# Tuning a minibinder against a flavobacterial thioredoxin domain-containing protein

The starting design is a 65-residue minibinder that rests its second and third helices against a thioredoxin domain-containing protein from Flavobacteriia. Every structure and effect on binding described here is a computed estimate, presumably a reasonable one, and none has been measured.

Target sequence, which may cover only part of the protein: MFNRIALLILMSMGWMLPAQAQTYVTDATMDETVMQENDRMVVLFFTATWCGPCQYMKPIINSIKDEVDVDIYYLDTDNNTADDILHVTSIPTYYFIKNGRKLGQTTGTLKRARLIQLIQRHDAMTVTGDLLPYRGKPSKFSIKEGHSKELSYDSIDKVWYDAAQLNATAWNYTSESSHLQDVQAALVMINRSIELEETVSALETKAFLLLRLNRKKEAKLVIDQGLKLARKRNEFTGILEGLLERL

Starting binder sequence: MTKREMIEEILERILEVEDGRIRRYFMDSLFEYAQEKDPAKGYRLLAGLLSSTKEYVEREKAARQ

Predicted starting complex, target first:
Amino acid sequence: MFNRIALLILMSMGWMLPAQAQTYVTDATMDETVMQENDRMVVLFFTATWCGPCQYMKPIINSIKDEVDVDIYYLDTDNNTADDILHVTSIPTYYFIKNGRKLGQTTGTLKRARLIQLIQRHDAMTVTGDLLPYRGKPSKFSIKEGHSKELSYDSIDKVWYDAAQLNATAWNYTSESSHLQDVQAALVMINRSIELEETVSALETKAFLLLRLNRKKEAKLVIDQGLKLARKRNEFTGILEGLLERL
Amino acid sequence: MTKREMIEEILERILEVEDGRIRRYFMDSLFEYAQEKDPAKGYRLLAGLLSSTKEYVEREKAARQ
């Protein structure tokens, strides 16, 4: 009797159990789920429990996930920071991501057919654009610390996703009076800044740091890269041209 | 123009720069180039810096409009 009742309960509860991949991700799981470079598109749905339109969309999204050949994840904006890092300003928002790069986004409620259409359209796109700035926290062994407190592991980790702050901090160590250990740590920070967002300013900072370390051949490559970018964007070239005079 | 006149003009252009990062770069460059021991090289470096500071000030003003 108990074995048959237990079997019936398990069989009836089987259709209530989630039979699928985990739909929610957190700050800790983003790298291994959303940011994988496996040629599968991800739909990242930003949501919160207080968001009525988000709750309306959840059963719609769940109903289509077996009809589309993409991974769909939810991120709760109240319990995570990934929405801030990825610059999400309203919910519900949908990011379409492949190989760690944003293909597009949309916001608000969507009819079922429209959601499927957007998924299929984005999944067919050529992957382009910059790598999204959400990569897991670096290990302590991966960061070269400086002598200065703002170049400690904890300080670098705090700004690891902030391209502008990484560049601004690294710039402070381009002086001829800077300690070489600090210049080396600043080089780690500027490389991360460029990884997040390639800018003429960050390439200028990197060129200065490399010259400070007497790495002239590498500095020339970075200067040439920066000049190409500045000319493409019609930006000021005078700093990089001045650094060429110093080689 | 004399070396002194170039240095003074560069300083006047630097005072017009609002971006603190760029202003620091120009000041550091001026300090270095003004101390160049080879007079012909020093003159060439200062002339280039004067041209760069004028161009940057023009770009910065245009971006504010």

On binder helix 2, Arg21 and Arg24 lie against target Trp171. Arg21 also touches target Ser201 and forms a salt bridge with Glu204, while Arg24 hydrogen-bonds to target Thr174. Binder Tyr25 covers target Phe208 and Ile239.

A target loop presents Phe236 to binder Phe26 on helix 2 and to Glu55, Tyr56 and Arg59 on helix 3. Arg59 also hydrogen-bonds to the backbone of target Asn234. Two further salt bridges join binder Glu32 to target Arg246 and binder Arg44 to target Glu245.

All mutations are in the binder. Each variant is built on and compared with the working design, meaning the best one so far.

## Around the target's Phe236 loop

The mutation p.Ser52His, on helix 3, is predicted to stabilize the complex. Serine only grazes target Phe236 and Gly238, whereas histidine sits against both and hydrogen-bonds to target Glu241. Its ring probably suits this spot because it offers a flat face to the nonpolar surface and a hydrogen-bond donor to the carboxylate. His52 joins the working design.

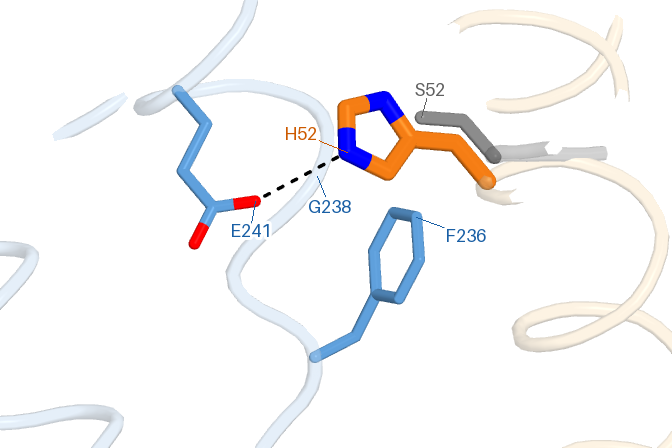
Binder p.Ser52His beside target Phe236, Gly238 and Glu241, with the old side chain in gray, the new one in orange and target residues in blue. Dashes in these pictures mark polar contacts in a single prediction; the description keeps to bonds found in a majority of the models.

One turn along, p.Glu55Pro is predicted to destabilize the complex severely. Glu55 leans on target Phe236, presumably through the nonpolar stem of its side chain, and the proline variant cannot be placed reliably on the target. Proline lacks that reach, and it may also distort helix 3 because it has no backbone NH to donate. Glu55 stays.

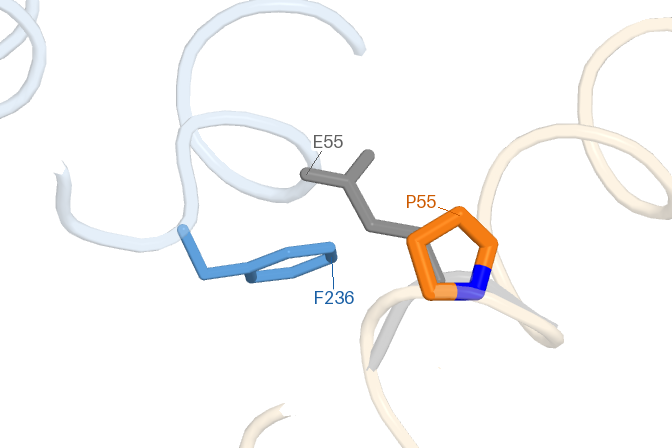
Binder p.Glu55Pro near target Phe236, with the variant laid onto the earlier design's pose.

With p.Phe26Val, a large destabilization is predicted. Binder Phe26 meets target Phe236 from helix 2, and with valine there no dependable binding arrangement emerges. Valine is hydrophobic too, so the likely shortfall is in size and shape: a short, branched group cannot cover what a ring covers. The variant is dropped.

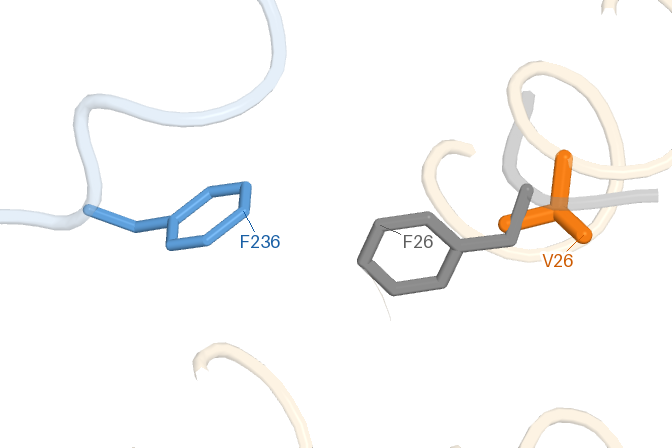
Binder p.Phe26Val with target Phe236.

The p.Glu55Tyr mutation is predicted to destabilize the complex strongly. An aromatic ring might seem a natural partner for target Phe236, but the binder adopts a different pose, in which Tyr55 touches and hydrogen-bonds to target Ser201. The ring may fit poorly where glutamate sat, and its new hydrogen bond belongs to a less favorable arrangement overall. The working design is unchanged.

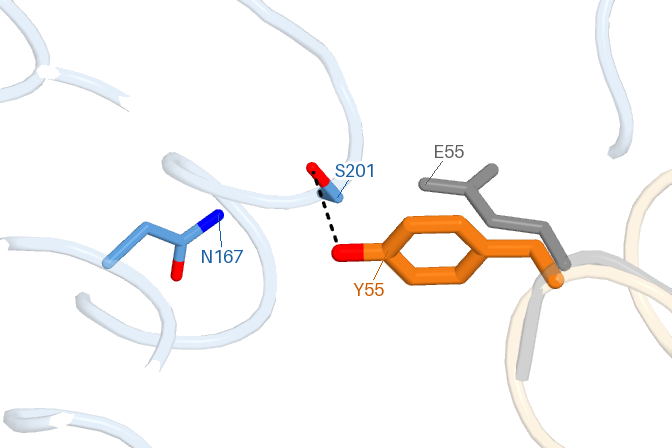
Binder p.Glu55Tyr with target Asn167 and Ser201, the old binder laid onto the new pose.

## Helix 2 and the target's Trp171 and Phe208 surface

Together, p.Arg24Ala and p.His52Asn are predicted to destabilize the complex greatly, and the binder's placement becomes uncertain. Alanine cannot reproduce the contact of Arg24 with target Trp171 or its hydrogen bond to Thr174. Asparagine can still donate hydrogen bonds, but lacks the ring that His52 sets against target Phe236 and Gly238. Either loss could be responsible, and neither mutation is kept.

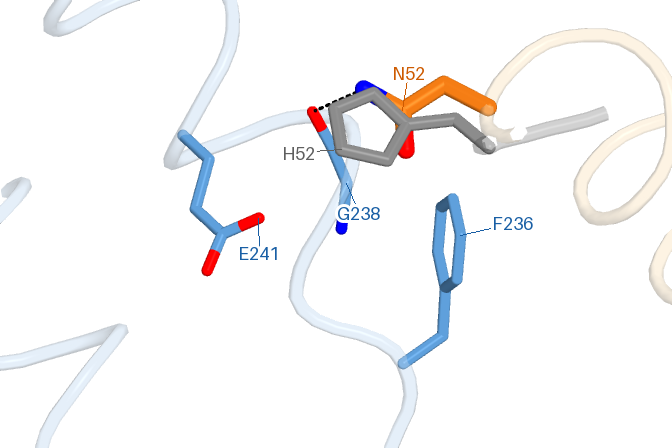
Binder p.His52Asn with target Phe236, Gly238 and Glu241.

A large predicted destabilization follows from p.Arg21Ala. In the working design, Arg21 lies against target Trp171, hydrogen-bonds to the backbone of Ser201 and pairs with Glu204. Arginine combines positive charge, hydrogen-bond donors and a flat tip that suits aromatic neighbors. Alanine supplies none of these, which probably explains why no convincing complex is found. Arg21 is retained.

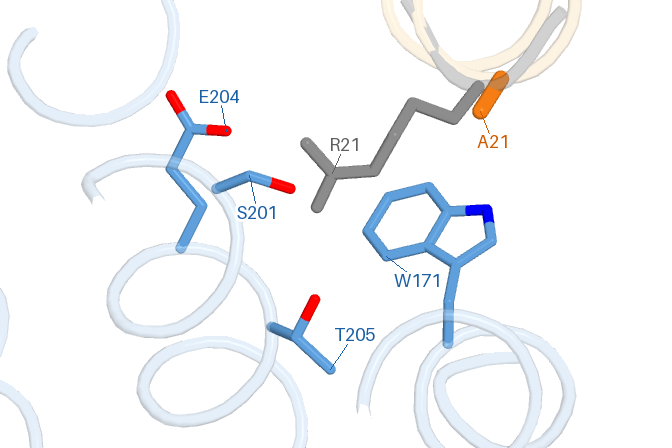
Binder p.Arg21Ala with target Trp171, Ser201, Glu204 and Thr205, the variant laid onto the earlier design's pose.

The neighboring turn carries p.Tyr25Ala, which is predicted to destabilize the complex sharply. The tyrosine ring spans target Phe208 and Ile239, and without it the binder has no well-defined position. A methyl group would presumably leave much of this hydrophobic patch uncovered, so the working design keeps Tyr25.

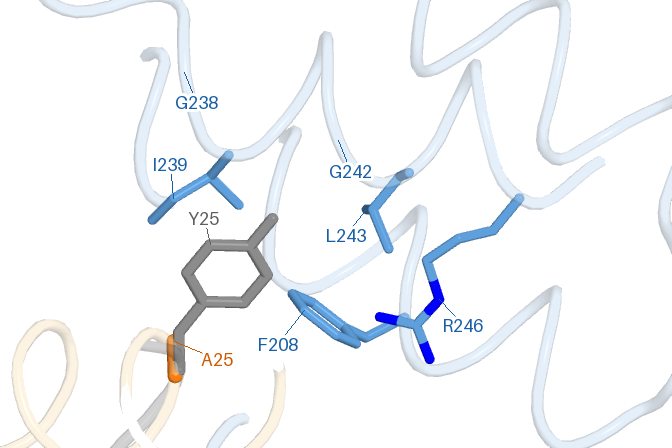
Binder p.Tyr25Ala with target Phe208, Gly238, Ile239, Gly242, Leu243 and Arg246, the variant laid onto the earlier design's pose.

The pair p.Tyr25Glu and p.Tyr56Val is also predicted to be heavily destabilizing, with no trustworthy model of the complex. Glutamate would bring a charge to target Phe208 and Ile239, while valine removes a ring that contacts target Phe236. The result fits a need for a large hydrophobic group at position 25, but it cannot show what Tyr56 contributes alone. Both tyrosines remain.

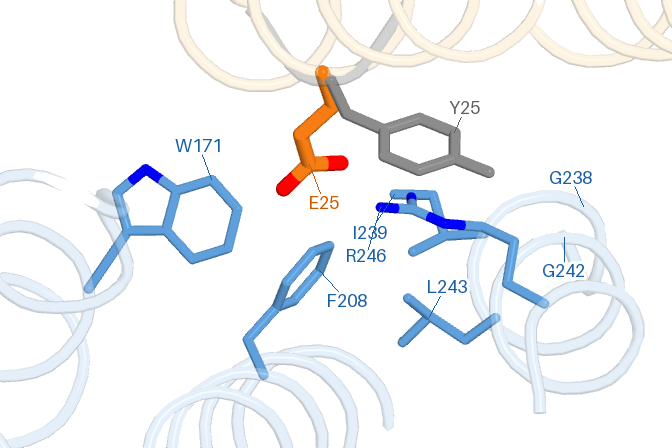
Binder p.Tyr25Glu with target Trp171, Phe208, Gly238, Ile239, Gly242, Leu243 and Arg246, the variant laid onto the earlier design's pose.

## The margins of the site near target Ile239

Combining p.Ile22Trp with p.Glu55Asp is predicted to destabilize the complex by a wide margin. Binder Ile22, on helix 2, just brushes target Ile239, and Glu55 rests on target Phe236; the variant yields no reliable arrangement to compare with these. Tryptophan may crowd its surroundings, and aspartate keeps the charge of glutamate while shortening its stem. The two effects cannot be separated, and the pair is discarded.

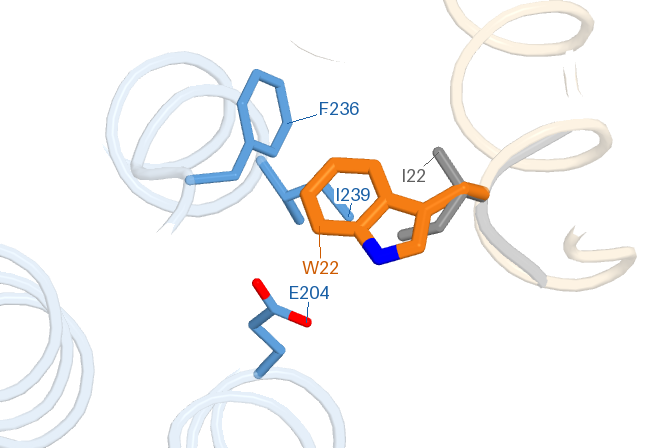
Binder p.Ile22Trp with target Glu204, Phe236 and Ile239, the variant laid onto the earlier design's pose.

Combining p.Ile22Val with p.Gly42Ser is predicted to stabilize the complex. Valine brushes target Ile239 as lightly as isoleucine does, and position 42, on helix 3, has no consistent contact with the target before or after. These contacts do not explain the gain. A subtle change in the binder's own shape or rigidity is possible, but neither mutation can be credited alone. Both enter the working design.

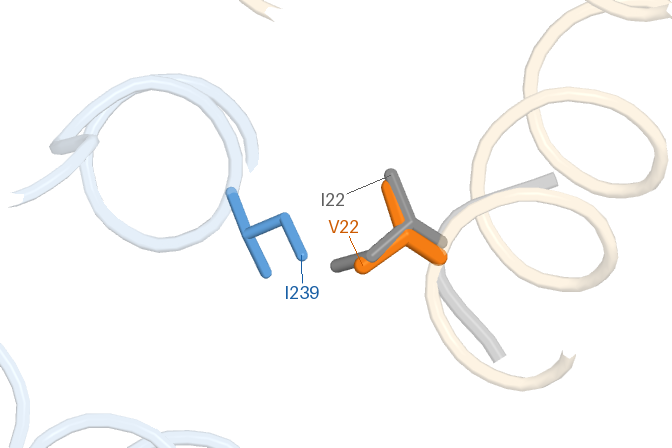
Binder p.Ile22Val with target Ile239.

For p.Gly48Val, on helix 3, the prediction is a more stable complex. Neither glycine nor valine keeps up a contact with the target, but other binder residues shift. Tyr33 now lies against target Arg246 and Leu45 against target Glu245, while His52 loses a hydrogen bond that it had been making to the backbone of target Gly238. Replacing a flexible glycine may firm up the helix or adjust how it meets its neighbors. Val48 is carried forward.

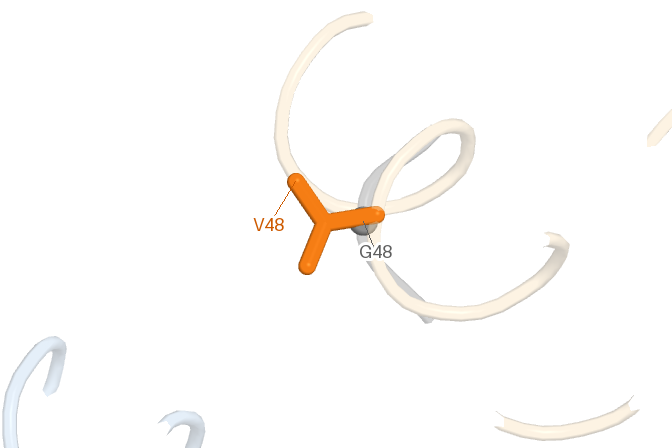
Binder p.Gly48Val, with no target residue close enough to be drawn.

## From the target's loop to its Arg246 helix

The p.Glu55Thr mutation is predicted to destabilize the complex substantially. Threonine still touches target Phe236, and hydrogen bonds appear from binder Arg21 to target Thr205 and from binder His52 to the backbone of target Gly238. However, binder Val22 loses contact with target Ile239, and binder Tyr33 no longer touches or hydrogen-bonds to target Arg246. The short, branched side chain may seat the binder differently, although these shifts need not account for so large an effect. Glu55 stays in place.

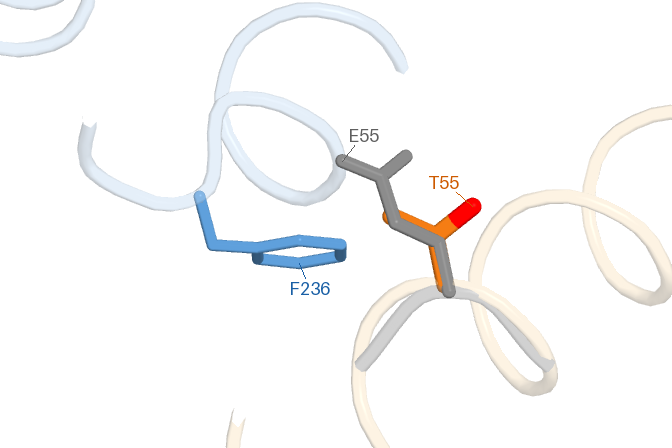
Binder p.Glu55Thr with target Phe236.

When p.Tyr33Pro accompanies p.Glu55His, a severe destabilization is predicted and the binder's position is left unresolved. Proline removes the ring and hydroxyl with which Tyr33 can engage target Arg246, and it could disrupt helix 2. Histidine replaces the flexible glutamate beside target Phe236 with a ring. Either change might be enough, and neither is adopted.

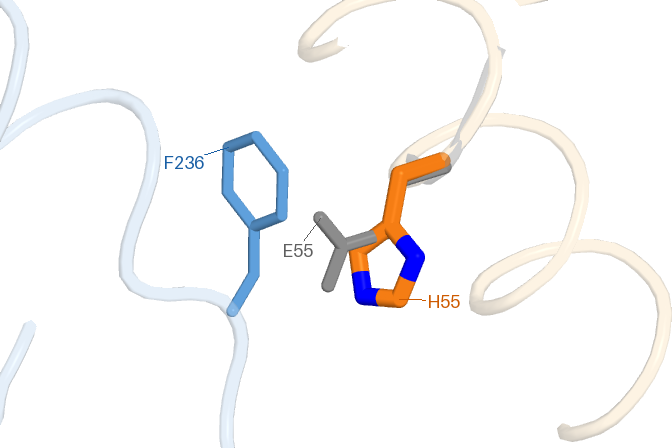
Binder p.Glu55His with target Phe236, the variant laid onto the earlier design's pose.

Toward the end of helix 3, p.Arg59Trp is predicted to destabilize the complex greatly. Arg59 both lies along target Phe236 and hydrogen-bonds to the backbone of Asn234, whereas the tryptophan variant gives no credible binding geometry. A rigid indole probably cannot follow the path of the long, flexible arginine and do both jobs. The working design retains Arg59.

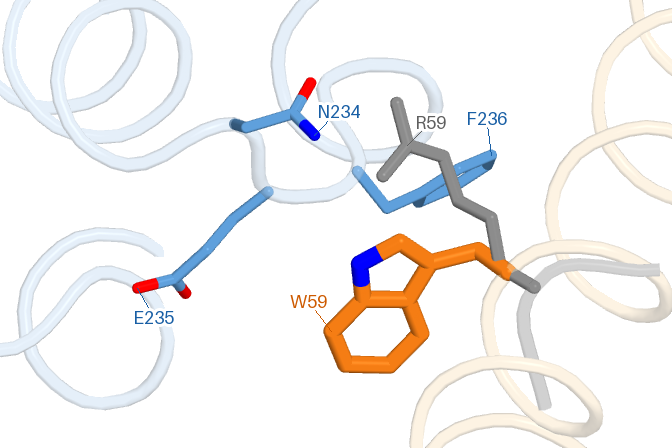
Binder p.Arg59Trp with target Asn234, Glu235 and Phe236.

On helix 2, p.Tyr33His is predicted to destabilize the complex, though less drastically. Tyrosine touches and hydrogen-bonds to target Arg246, but histidine makes no lasting contact with the target. Binder Ser29 also loses a hydrogen bond to Arg246, and binder Leu45 leaves target Glu245. The smaller ring probably falls short of the arginine, loosening this edge of the interface. Tyr33 is kept.

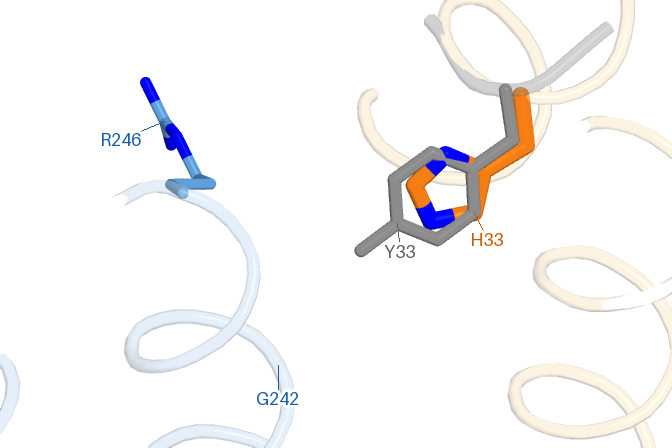
Binder p.Tyr33His with target Gly242 and Arg246.

## The helices flanking target Phe236

The mutation p.Thr53Ala is predicted to leave the stability of the complex about the same. Neither residue at this helix 3 position engages the target consistently. Binder Arg21 gains a hydrogen bond to target Thr205, while binder Val22 leaves target Ile239 and binder Tyr33 loses its interactions with target Arg246. The same shifts accompany p.Glu55Thr, with a very different outcome, so gained and lost contacts alone are an incomplete guide. Thr53 stays.

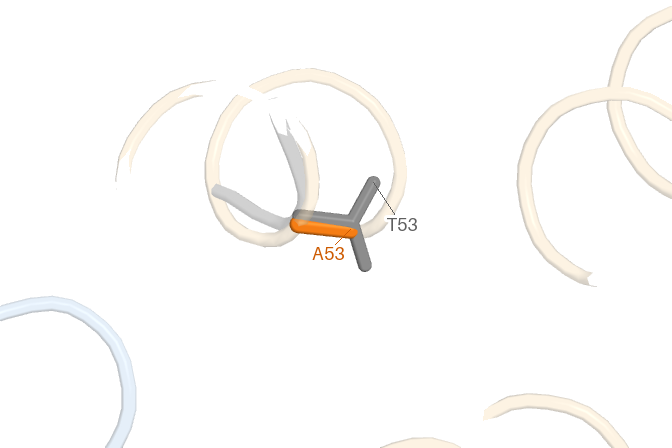
Binder p.Thr53Ala, with no target residue near enough to be drawn.

Introduced into the current working design, p.Phe26Val is again predicted to destabilize the complex strongly. The ring that meets target Phe236 is gone, and once more the binder cannot be positioned with any assurance. The mutations adopted since the earlier test evidently do not make up for it, and Phe26 is retained.

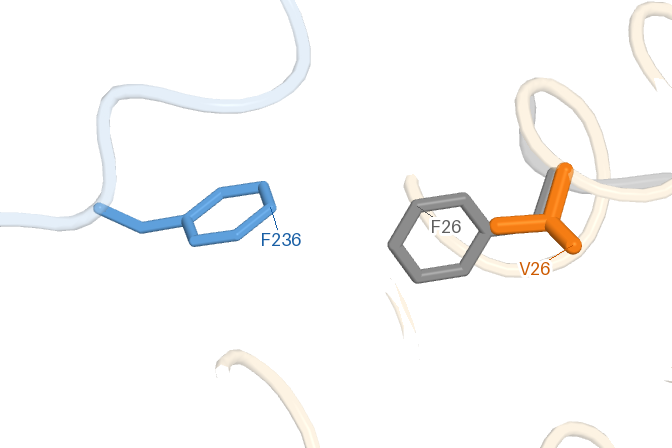
Binder p.Phe26Val beside target Phe236.

## What the target asks of a binder

The best design carries p.Ile22Val, p.Gly42Ser, p.Gly48Val and p.Ser52His. It is predicted to form a much more stable complex than the starting design, and its interface is modelled with confidence.

Final binder sequence: MTKREMIEEILERILEVEDGRVRRYFMDSLFEYAQEKDPAKSYRLLAVLLSHTKEYVEREKAARQ

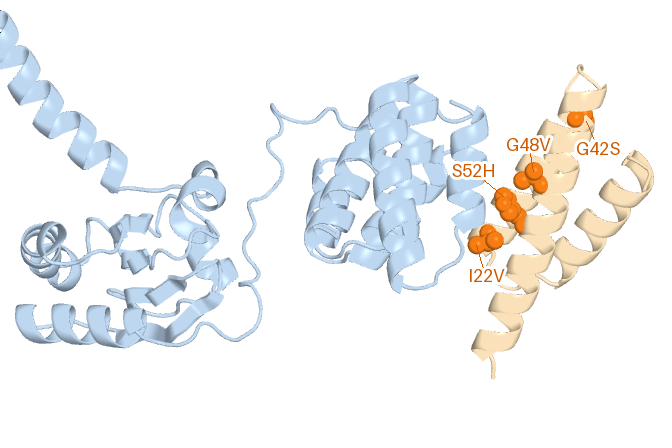
The whole final complex, with the target in pale blue, the binder in pale orange and side chains that differ from the start as orange spheres.

The predictions favor a binder that surrounds target Phe236, with an aromatic ring at position 26, a histidine at 52 that also reaches target Glu241, glutamate at 55, and an arginine at 59 that bonds to the loop's backbone. On helix 2, they favor arginine at 21 between target Trp171 and Glu204, a large ring at 25 over target Phe208 and Ile239, and tyrosine at 33 beside target Arg246.

Binder Arg24 and Tyr56 are sensible to keep, although each is changed only alongside another mutation. The salt bridges from binder Glu32 and Arg44 persist but are untested. Away from direct contact, the predictions favor valine over glycine at 48, and they favor Val22 and Ser42 as a pair.

The changes to avoid, according to these predictions, are shrinking the side chains at 21, 25, 26 or 33, placing proline in the binding helices, and swapping Glu55 or Arg59 for a bulky ring. Position 55 calls for particular care, since every variant that replaces its glutamate is predicted to be far less stable.